# Designing a minibinder for a Bacteroidota putative restriction endonuclease domain

The target is a putative restriction endonuclease domain-containing protein from Bacteroidota.

Target sequence: MELPRINASEEVQAENIASYNHAKLVYRLGKSFSRYDTQYDILPELKFELSYGRAKPDIAICEPAEADWLRDVIRPTTPPLMAVQILSPRQALSDLTDKVLDVYFPSGTLVVWLVIPHFRQVTVMTPQGQTTLTTGIVRDDRTGIELDLAHIFA

Starting binder: NDQYEGLEGVPEEQLSPAQREVRDIARTFRRAARGVMQIAGEKGIPDEEVVLILKALYGVRNELIKEVKARDEAANQ

Predicted complex (target, then binder):
Amino acid sequence: MELPRINASEEVQAENIASYNHAKLVYRLGKSFSRYDTQYDILPELKFELSYGRAKPDIAICEPAEADWLRDVIRPTTPPLMAVQILSPRQALSDLTDKVLDVYFPSGTLVVWLVIPHFRQVTVMTPQGQTTLTTGIVRDDRTGIELDLAHIFA
Amino acid sequence: NDQYEGLEGVPEEQLSPAQREVRDIARTFRRAARGVMQIAGEKGIPDEEVVLILKALYGVRNELIKEVKARDEAANQ
Repeated sequence: MELPRINASEEVQAENIASYNHAKLVYRLGKSFSRYDTQYDILPELKFELSYGRAKPDIAICEPAEADWLRDVIRPTTPPLMAVQILSPRQALSDLTDKVLDVYFPSGTLVVWLVIPHFRQVTVMTPQGQTTLTTGIVRDDRTGIELDLAHIFA
Repeated sequence: NDQYEGLEGVPEEQLSPAQREVRDIARTFRRAARGVMQIAGEKGIPDEEVVLILKALYGVRNELIKEVKARDEAANQ
């Protein structure tokens, strides 16, 4: 009897499709974070090969590094200082929260911001717990990065 | 190797016995990680120390999954 061959990882990735609101939020987050350009590299849509798995944050906040325009890097291995993940319409929230636990935290990314557009919500996840805001300013004490939710959800 | 990834959300009847075991191992260790983090938040344990515990926990998970894969692959030869 032939058993079915299932690549469930590819099926999940196919459901992680960009949308209008996702694209708008990626831009607005990048714009909001641009005031930190002298302190951090703000890197949208970069896929990482982390020690506990692959991850593609919608925005990664990294220690700055000089670009080598002659020698590009695909799937860097250094974990970002902070990752921002925006929930896509066809993506389950558990896909993101499982990745935080299975990949981000054990690989050394200590803060992940989950943006949930339907509720105009940001949930901050750290190894010590989580905090959710739907208004006001989200602040990460480790990086000093602030985000005014009114600016991304206007 | 890739046949053991992305198993959450796959219908039970589409999973082989080995895939089901890998999924169950992953779920068990995720529950353990959440418990560690809950205690860490209650006790104020620094993030860096929590991460060391999570690395150790997931190191064990990875070895268990590796054993399941090896036995399944050998059984299918």

All structures and binding effects described here are computed predictions, not laboratory measurements.

## The helix faces and the N-terminal loop

Problem: In step 1, what does R61L do in the binder's second helix?

Solution: Predicted binding is far weaker, so the starting design remains the baseline. R61 forms a salt bridge with target D102, whereas the leucine variant has no reliable bound pose. A nonpolar side chain may be a poor neighbor for this acidic site.

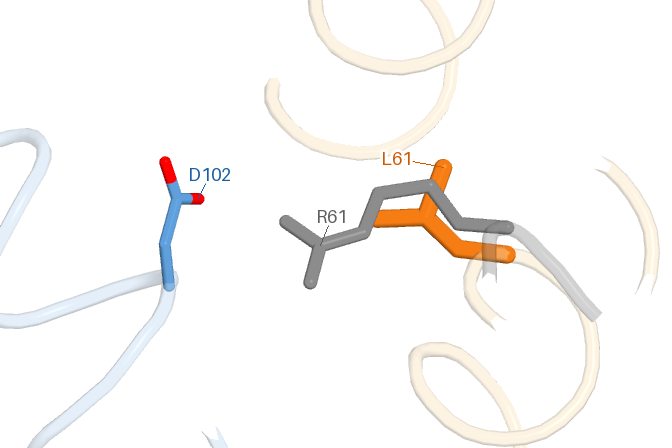
R61L beside target D102, with the old side chain gray, the new one orange and target residues blue. Each close-up shows one of several predicted models, with close polar atoms joined by dashes; the discussion ignores those that don't recur across predictions.

Problem: Step 2 makes G9N in the binder's N-terminal loop. What follows?

Solution: Predicted binding is stronger, and G9N enters the baseline. Glycine has no consistent target contact, and asparagine only grazes target D95. So light a touch hardly explains the gain, though replacing glycine may make the loop less floppy.

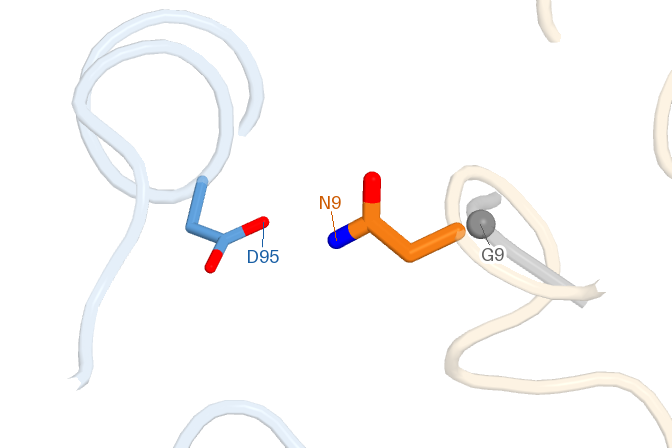
G9N shown with target D95.

Problem: How does R61I fare in step 3?

Solution: It is predicted to bind far more weakly and is dropped. The arginine's salt bridge to target D102 goes, and no dependable pose emerges. Isoleucine, like leucine, offers nothing polar to a carboxylate or the water around it.

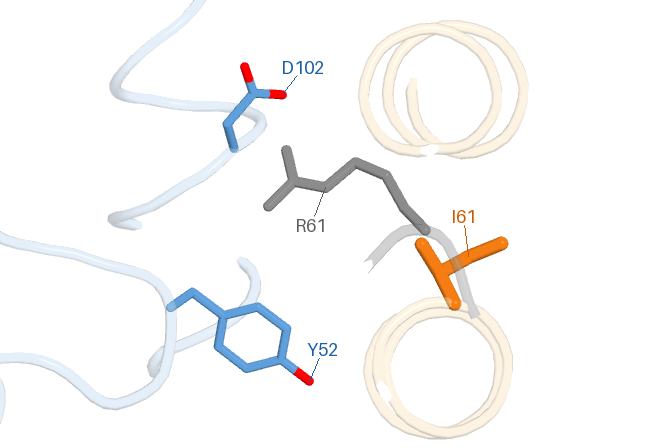
R61I with target Y52 and D102.

Problem: Step 4 puts R30L in the binder's first helix. What is the effect?

Solution: Far weaker predicted binding rules it out. R30 packs against target D98 and L101 and forms salt bridges with D98 and D102. Leucine lies against both aspartates but cannot offset their charge, which probably accounts for the loss. Binder Y58 also loses its hydrogen bond to target D102, and binder E48 leaves target L110.

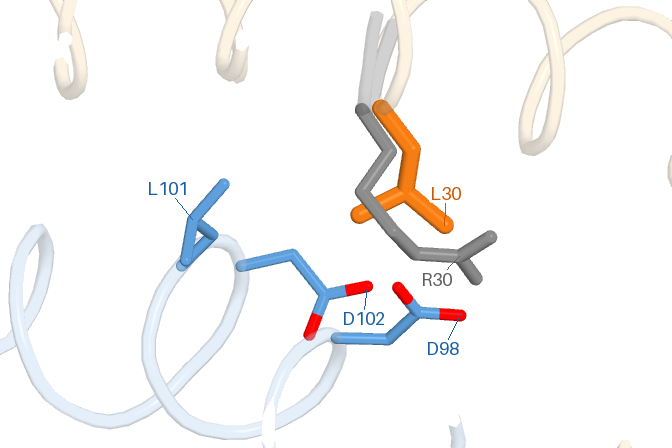
R30L among target D98, L101 and D102.

Problem: What happens with R61N in step 5?

Solution: Predicted binding is about the same, and the baseline keeps arginine. Asparagine gives up the salt bridge to target D102 and makes no lasting contact. Binder Y58 loses a hydrogen bond to the backbone of target L101, while binder D2 and K55 gain hydrogen bonds with target S9 and P106, respectively. The bridge thus appears dispensable, provided the side chain stays polar.

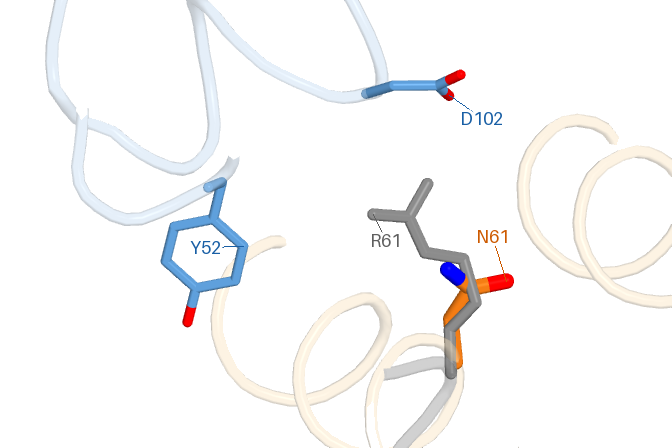
R61N with target Y52 and D102.

Problem: Does N1F, at the very start of the binder, matter in step 6?

Solution: It leaves predicted binding essentially unchanged and is not kept. Asparagine has no stable contact, and phenylalanine merely brushes target N7, while binder K55 picks up a hydrogen bond to the backbone of target P106. The ring probably buries too little surface to help.

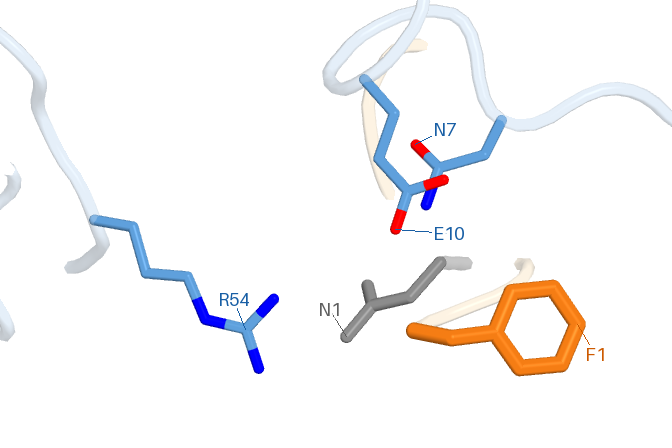
N1F with target N7, E10 and R54.

Problem: Step 7 reverses a charge in the binder's N-terminal loop with E8R. How does the design respond?

Solution: Predicted binding is weaker, so glutamate stays. E8 sits near the similarly charged target D98. Arginine turns this into a salt bridge and also packs and hydrogen-bonds with target S94. These contacts look favorable and do not explain the decline.

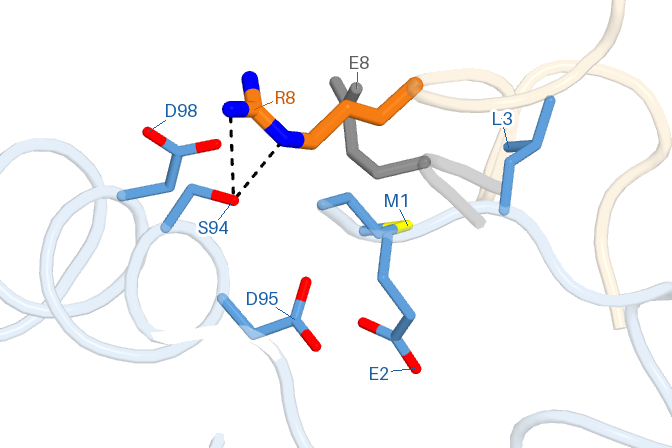
E8R with nearby target residues, including S94, D95 and D98.

## The helices and the turn between them

Problem: In step 8, what comes of G41P, late in the binder's first helix?

Solution: The variant is discarded, with far weaker predicted binding. G41 lightly touches target Q128, but with proline the model cannot settle on a complex. Proline lacks the backbone NH that a helix needs, so it may distort this end of the helix as well as crowd the target.

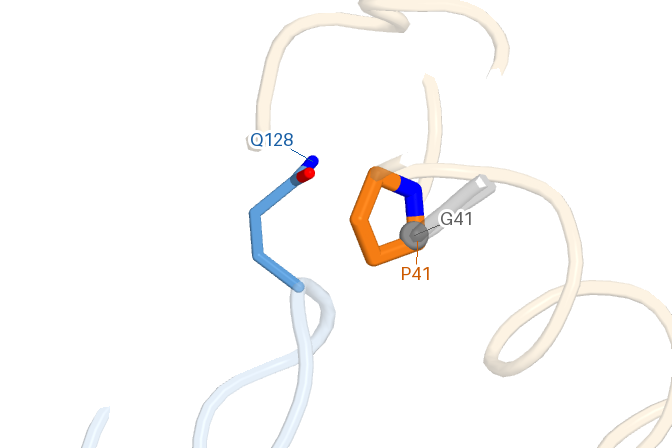
G41P next to target Q128.

Problem: Step 9 swaps one hydrophobic residue for another in the first helix, with M37L. What results?

Solution: Predicted binding is far weaker, and methionine is retained. Both side chains pack against target L101, F105 and P127. Elsewhere, binder D47 gains a hydrogen bond to target Q128, but binder E48 loses its packing on target L110 and its salt bridge to R142. Branched leucine may fit less well than flexible methionine and shift the binder.

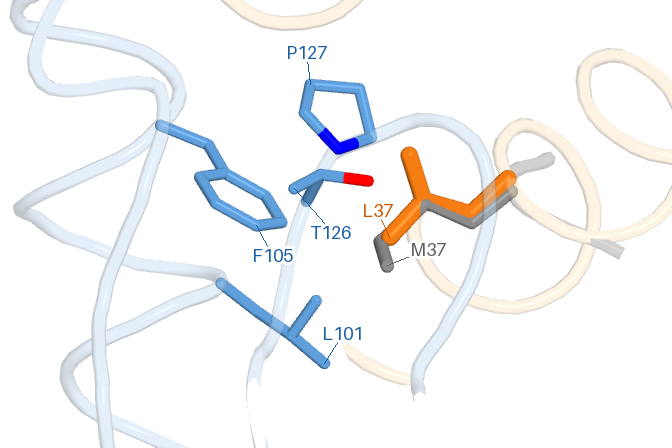
M37L with target L101, F105, T126 and P127.

Problem: What does Y58R do in the binder's second helix in step 10?

Solution: It makes predicted binding far weaker and is rejected. Y58 packs against target Y52, L101, D102 and P106, and hydrogen-bonds to D102 and the L101 backbone. The arginine variant yields no trustworthy pose. Although its charge might suit D102, it probably cannot replace a flat ring tipped with a hydroxyl.

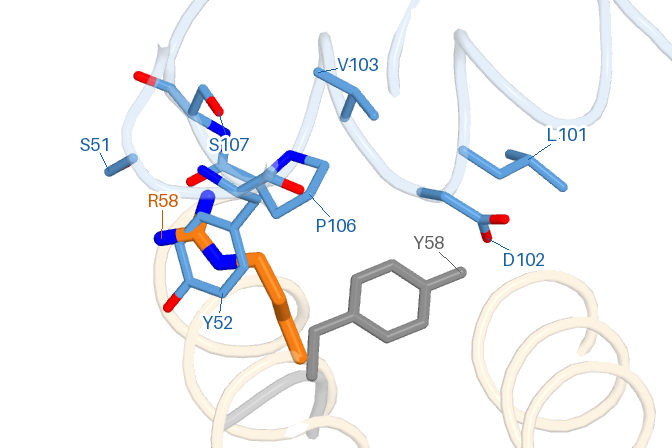
Y58R laid onto the earlier design's pose, with target residues including Y52, L101, D102 and P106.

Problem: Step 11 lengthens an acidic side chain near the start of the second helix, with D47E. What is the outcome?

Solution: The design is predicted to bind more weakly, so the baseline stands. In the baseline, D47 packs on target P127. Glutamate reaches further, adding packing with target L110 and Q128 and a salt bridge to R142. Binder E48 meanwhile loses its own hold on L110 and R142, suggesting that the longer side chain displaces its neighbor.

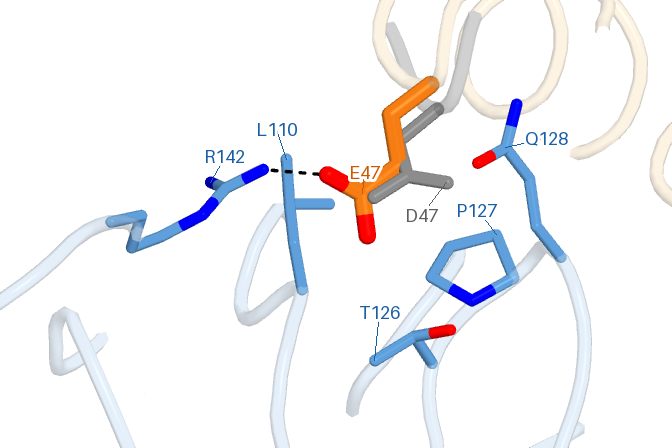
D47E with target L110, P127, Q128 and R142.

Problem: How does the binder take G41H in step 12?

Solution: Predicted binding comes out weaker, and glycine remains. Where glycine only skims target Q128, histidine packs against it and hydrogen-bonds to its backbone. However, binder E48 no longer packs on target L110. Together with the proline result, this suggests little room for a side chain here.

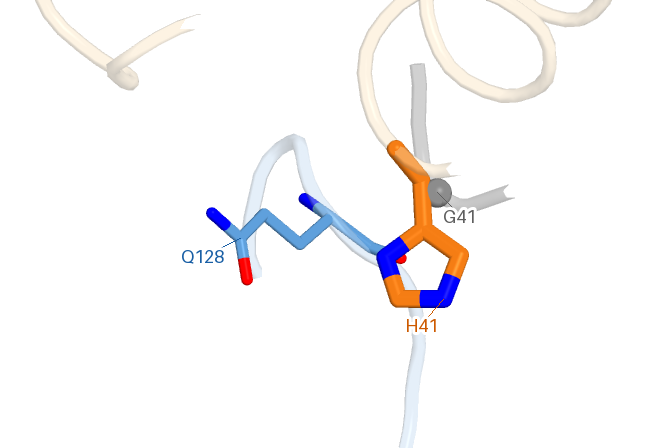
G41H next to target Q128.

Problem: Step 13 places G44I in the loop joining the binder's helices. What happens?

Solution: With far weaker predicted binding, it is set aside. G44 makes only glancing contact with target Q128, and the isoleucine variant has no convincing pose. The turn may need a backbone shape that is easy for glycine but strained for a β-branched residue.

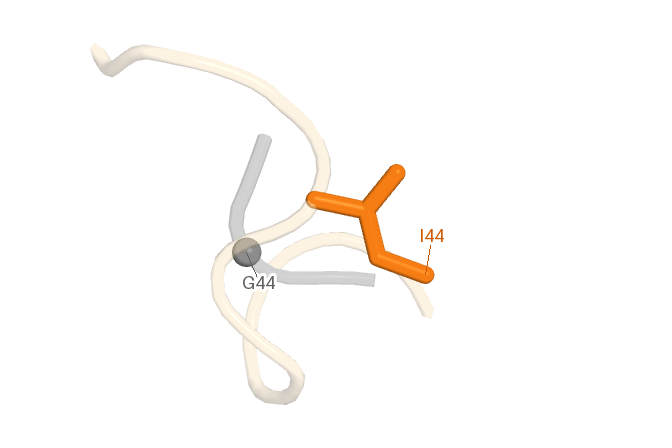
G44I, with no target residue close enough to be drawn.

Problem: What does shortening the side chain with D47A do in step 14?

Solution: Predicted binding is stronger, making G9N/D47A the baseline. Alanine keeps the aspartate's packing on target P127 and adds Q128. Binder V51 now also reaches P127, and binder K55 hydrogen-bonds to the backbone of target P106. A small, uncharged residue probably lets the helix settle against the target without disturbing binder E48.

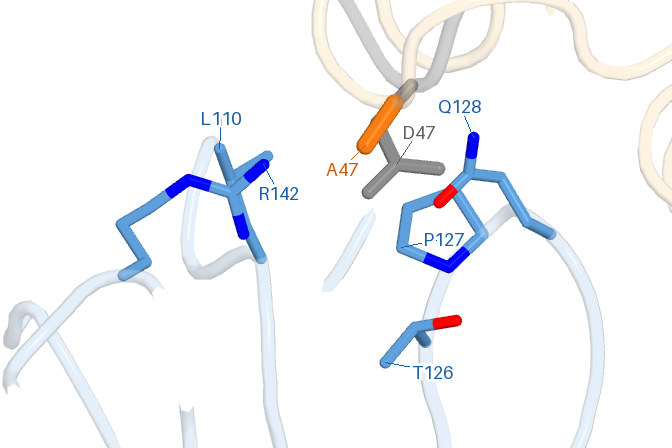
D47A with target L110, P127, Q128 and R142.

## The rim and the hydrophobic patch

Problem: In step 15, what is the effect of N62Q in the binder's second helix?

Solution: Predicted binding hardly moves, and the baseline is unchanged. Asparagine just reaches target Y52, while the longer glutamine packs against it. The fuller contact seems to add little at this edge of the interface.

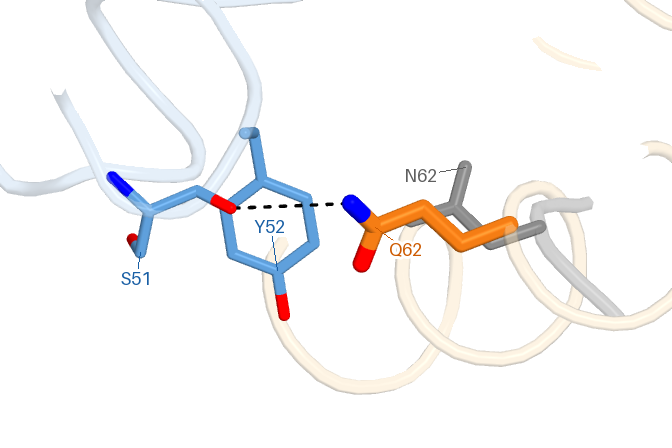
N62Q with target S51 and Y52.

Problem: Step 16 brings an aromatic ring into the first helix with M37Y. How does it fare?

Solution: Weaker predicted binding keeps it out of the baseline. Tyrosine retains methionine's packing on target L101, F105 and P127, extends to M125 and G129, and hydrogen-bonds to the backbones of T126 and G129. But binder R30 loses its packing and salt bridge with target D102, and binder R34 trades target L101 for a salt bridge to D98, as binder A33 takes up contact with L101. The bulky ring may push the helix out of its preferred position.

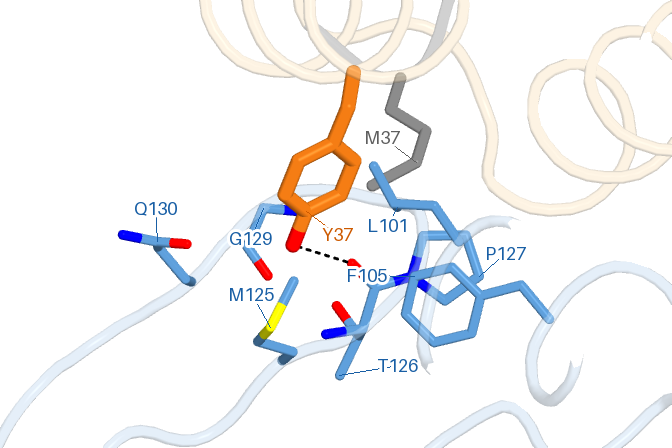
M37Y with target residues including L101, F105, T126, P127 and G129.

Problem: What does Q19K, early in the binder's first helix, change in step 17?

Solution: Predicted binding stays roughly level, so the mutation is not adopted. Glutamine has a faint contact with target I6, and lysine has no persistent one. This position appears to contribute little either way.

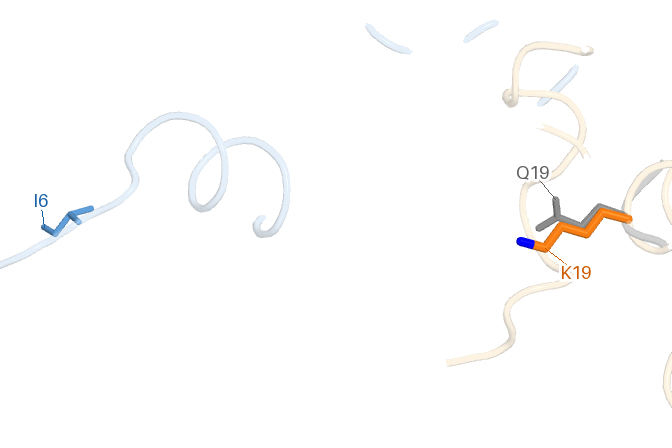
Q19K with target I6.

Problem: Step 18 enlarges a nonpolar side chain in the second helix with A47I. What follows?

Solution: Predicted binding is weaker, and alanine stays. Isoleucine adds target L110 to alanine's contacts with P127 and Q128, and binder R34 gains a salt bridge to target D98. Yet binder E48 loses its packing on L110. As with glutamate here, a larger side chain seems to take space its neighbor uses better.

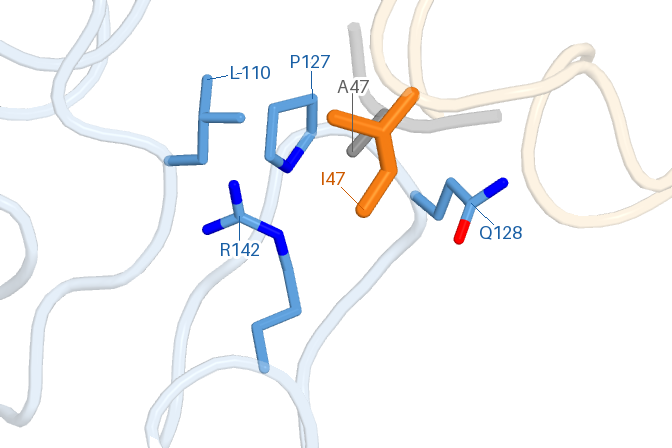
A47I with target L110, P127, Q128 and R142.

Problem: In step 19, what does N9K do in the binder's N-terminal loop?

Solution: There is no appreciable change in predicted binding, and asparagine is kept. Lysine converts a passing touch on target D95 into a salt bridge. An exposed ion pair on a loop may gain little over contact with water.

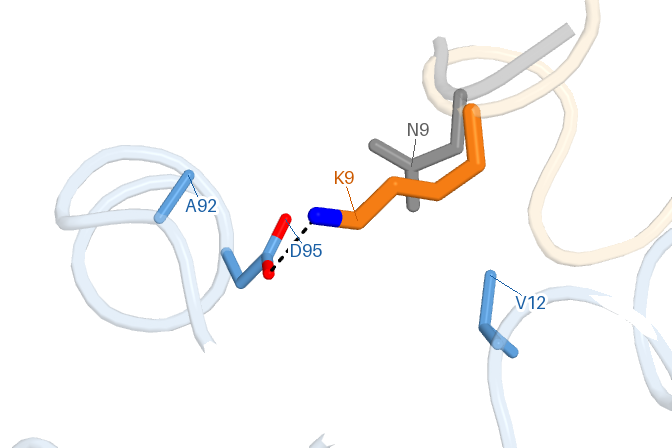
N9K with target V12, A92 and D95.

## The interface as a whole

The best design is G9N/D47A, whose predicted binding is far stronger than that of the starting binder, with a confidently modelled interface.

Final binder: NDQYEGLENVPEEQLSPAQREVRDIARTFRRAARGVMQIAGEKGIPAEEVVLILKALYGVRNELIKEVKARDEAANQ

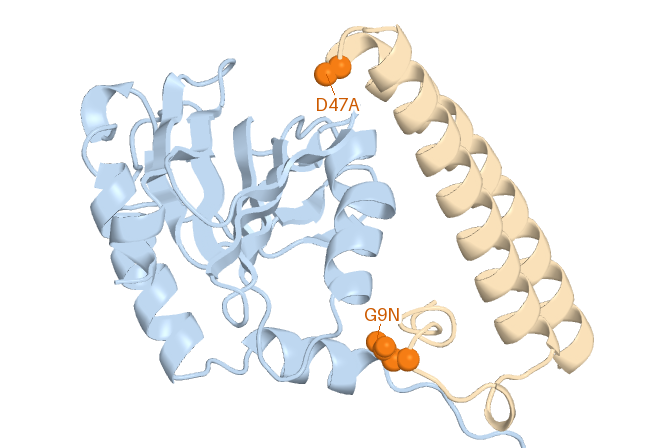
The whole final complex, with the target pale blue, the binder pale orange and side chains that differ from the start as orange spheres.

The predictions favor a binder that covers the target's hydrophobic surface at L101, F105, P106 and P127 while answering the charges around it. Flexible M37 and aromatic Y58 are the preferred binder residues on that surface, supported by V50, V51, L54 and K55. Binder R30 supplies positive charge for target D98 and D102. At the other end, binder E48 pairs with target R142 and packs on L110, and every modelled pose that loses this packing has weaker predicted binding.

Near target P127 and Q128, the predictions favor small residues, with alanine at binder position 47 and glycine at 41 and 44. Binder position 61 accepts polar arginine or asparagine, and position 9 does better with asparagine or lysine than with glycine.

The changes to avoid are nonpolar side chains at binder positions 30 and 61, arginine at 8 or 58, leucine or tyrosine at 37, and added bulk around the turn. Extra contacts at the rim bring no predicted gain by themselves, and those that displace existing contacts tend to weaken predicted binding.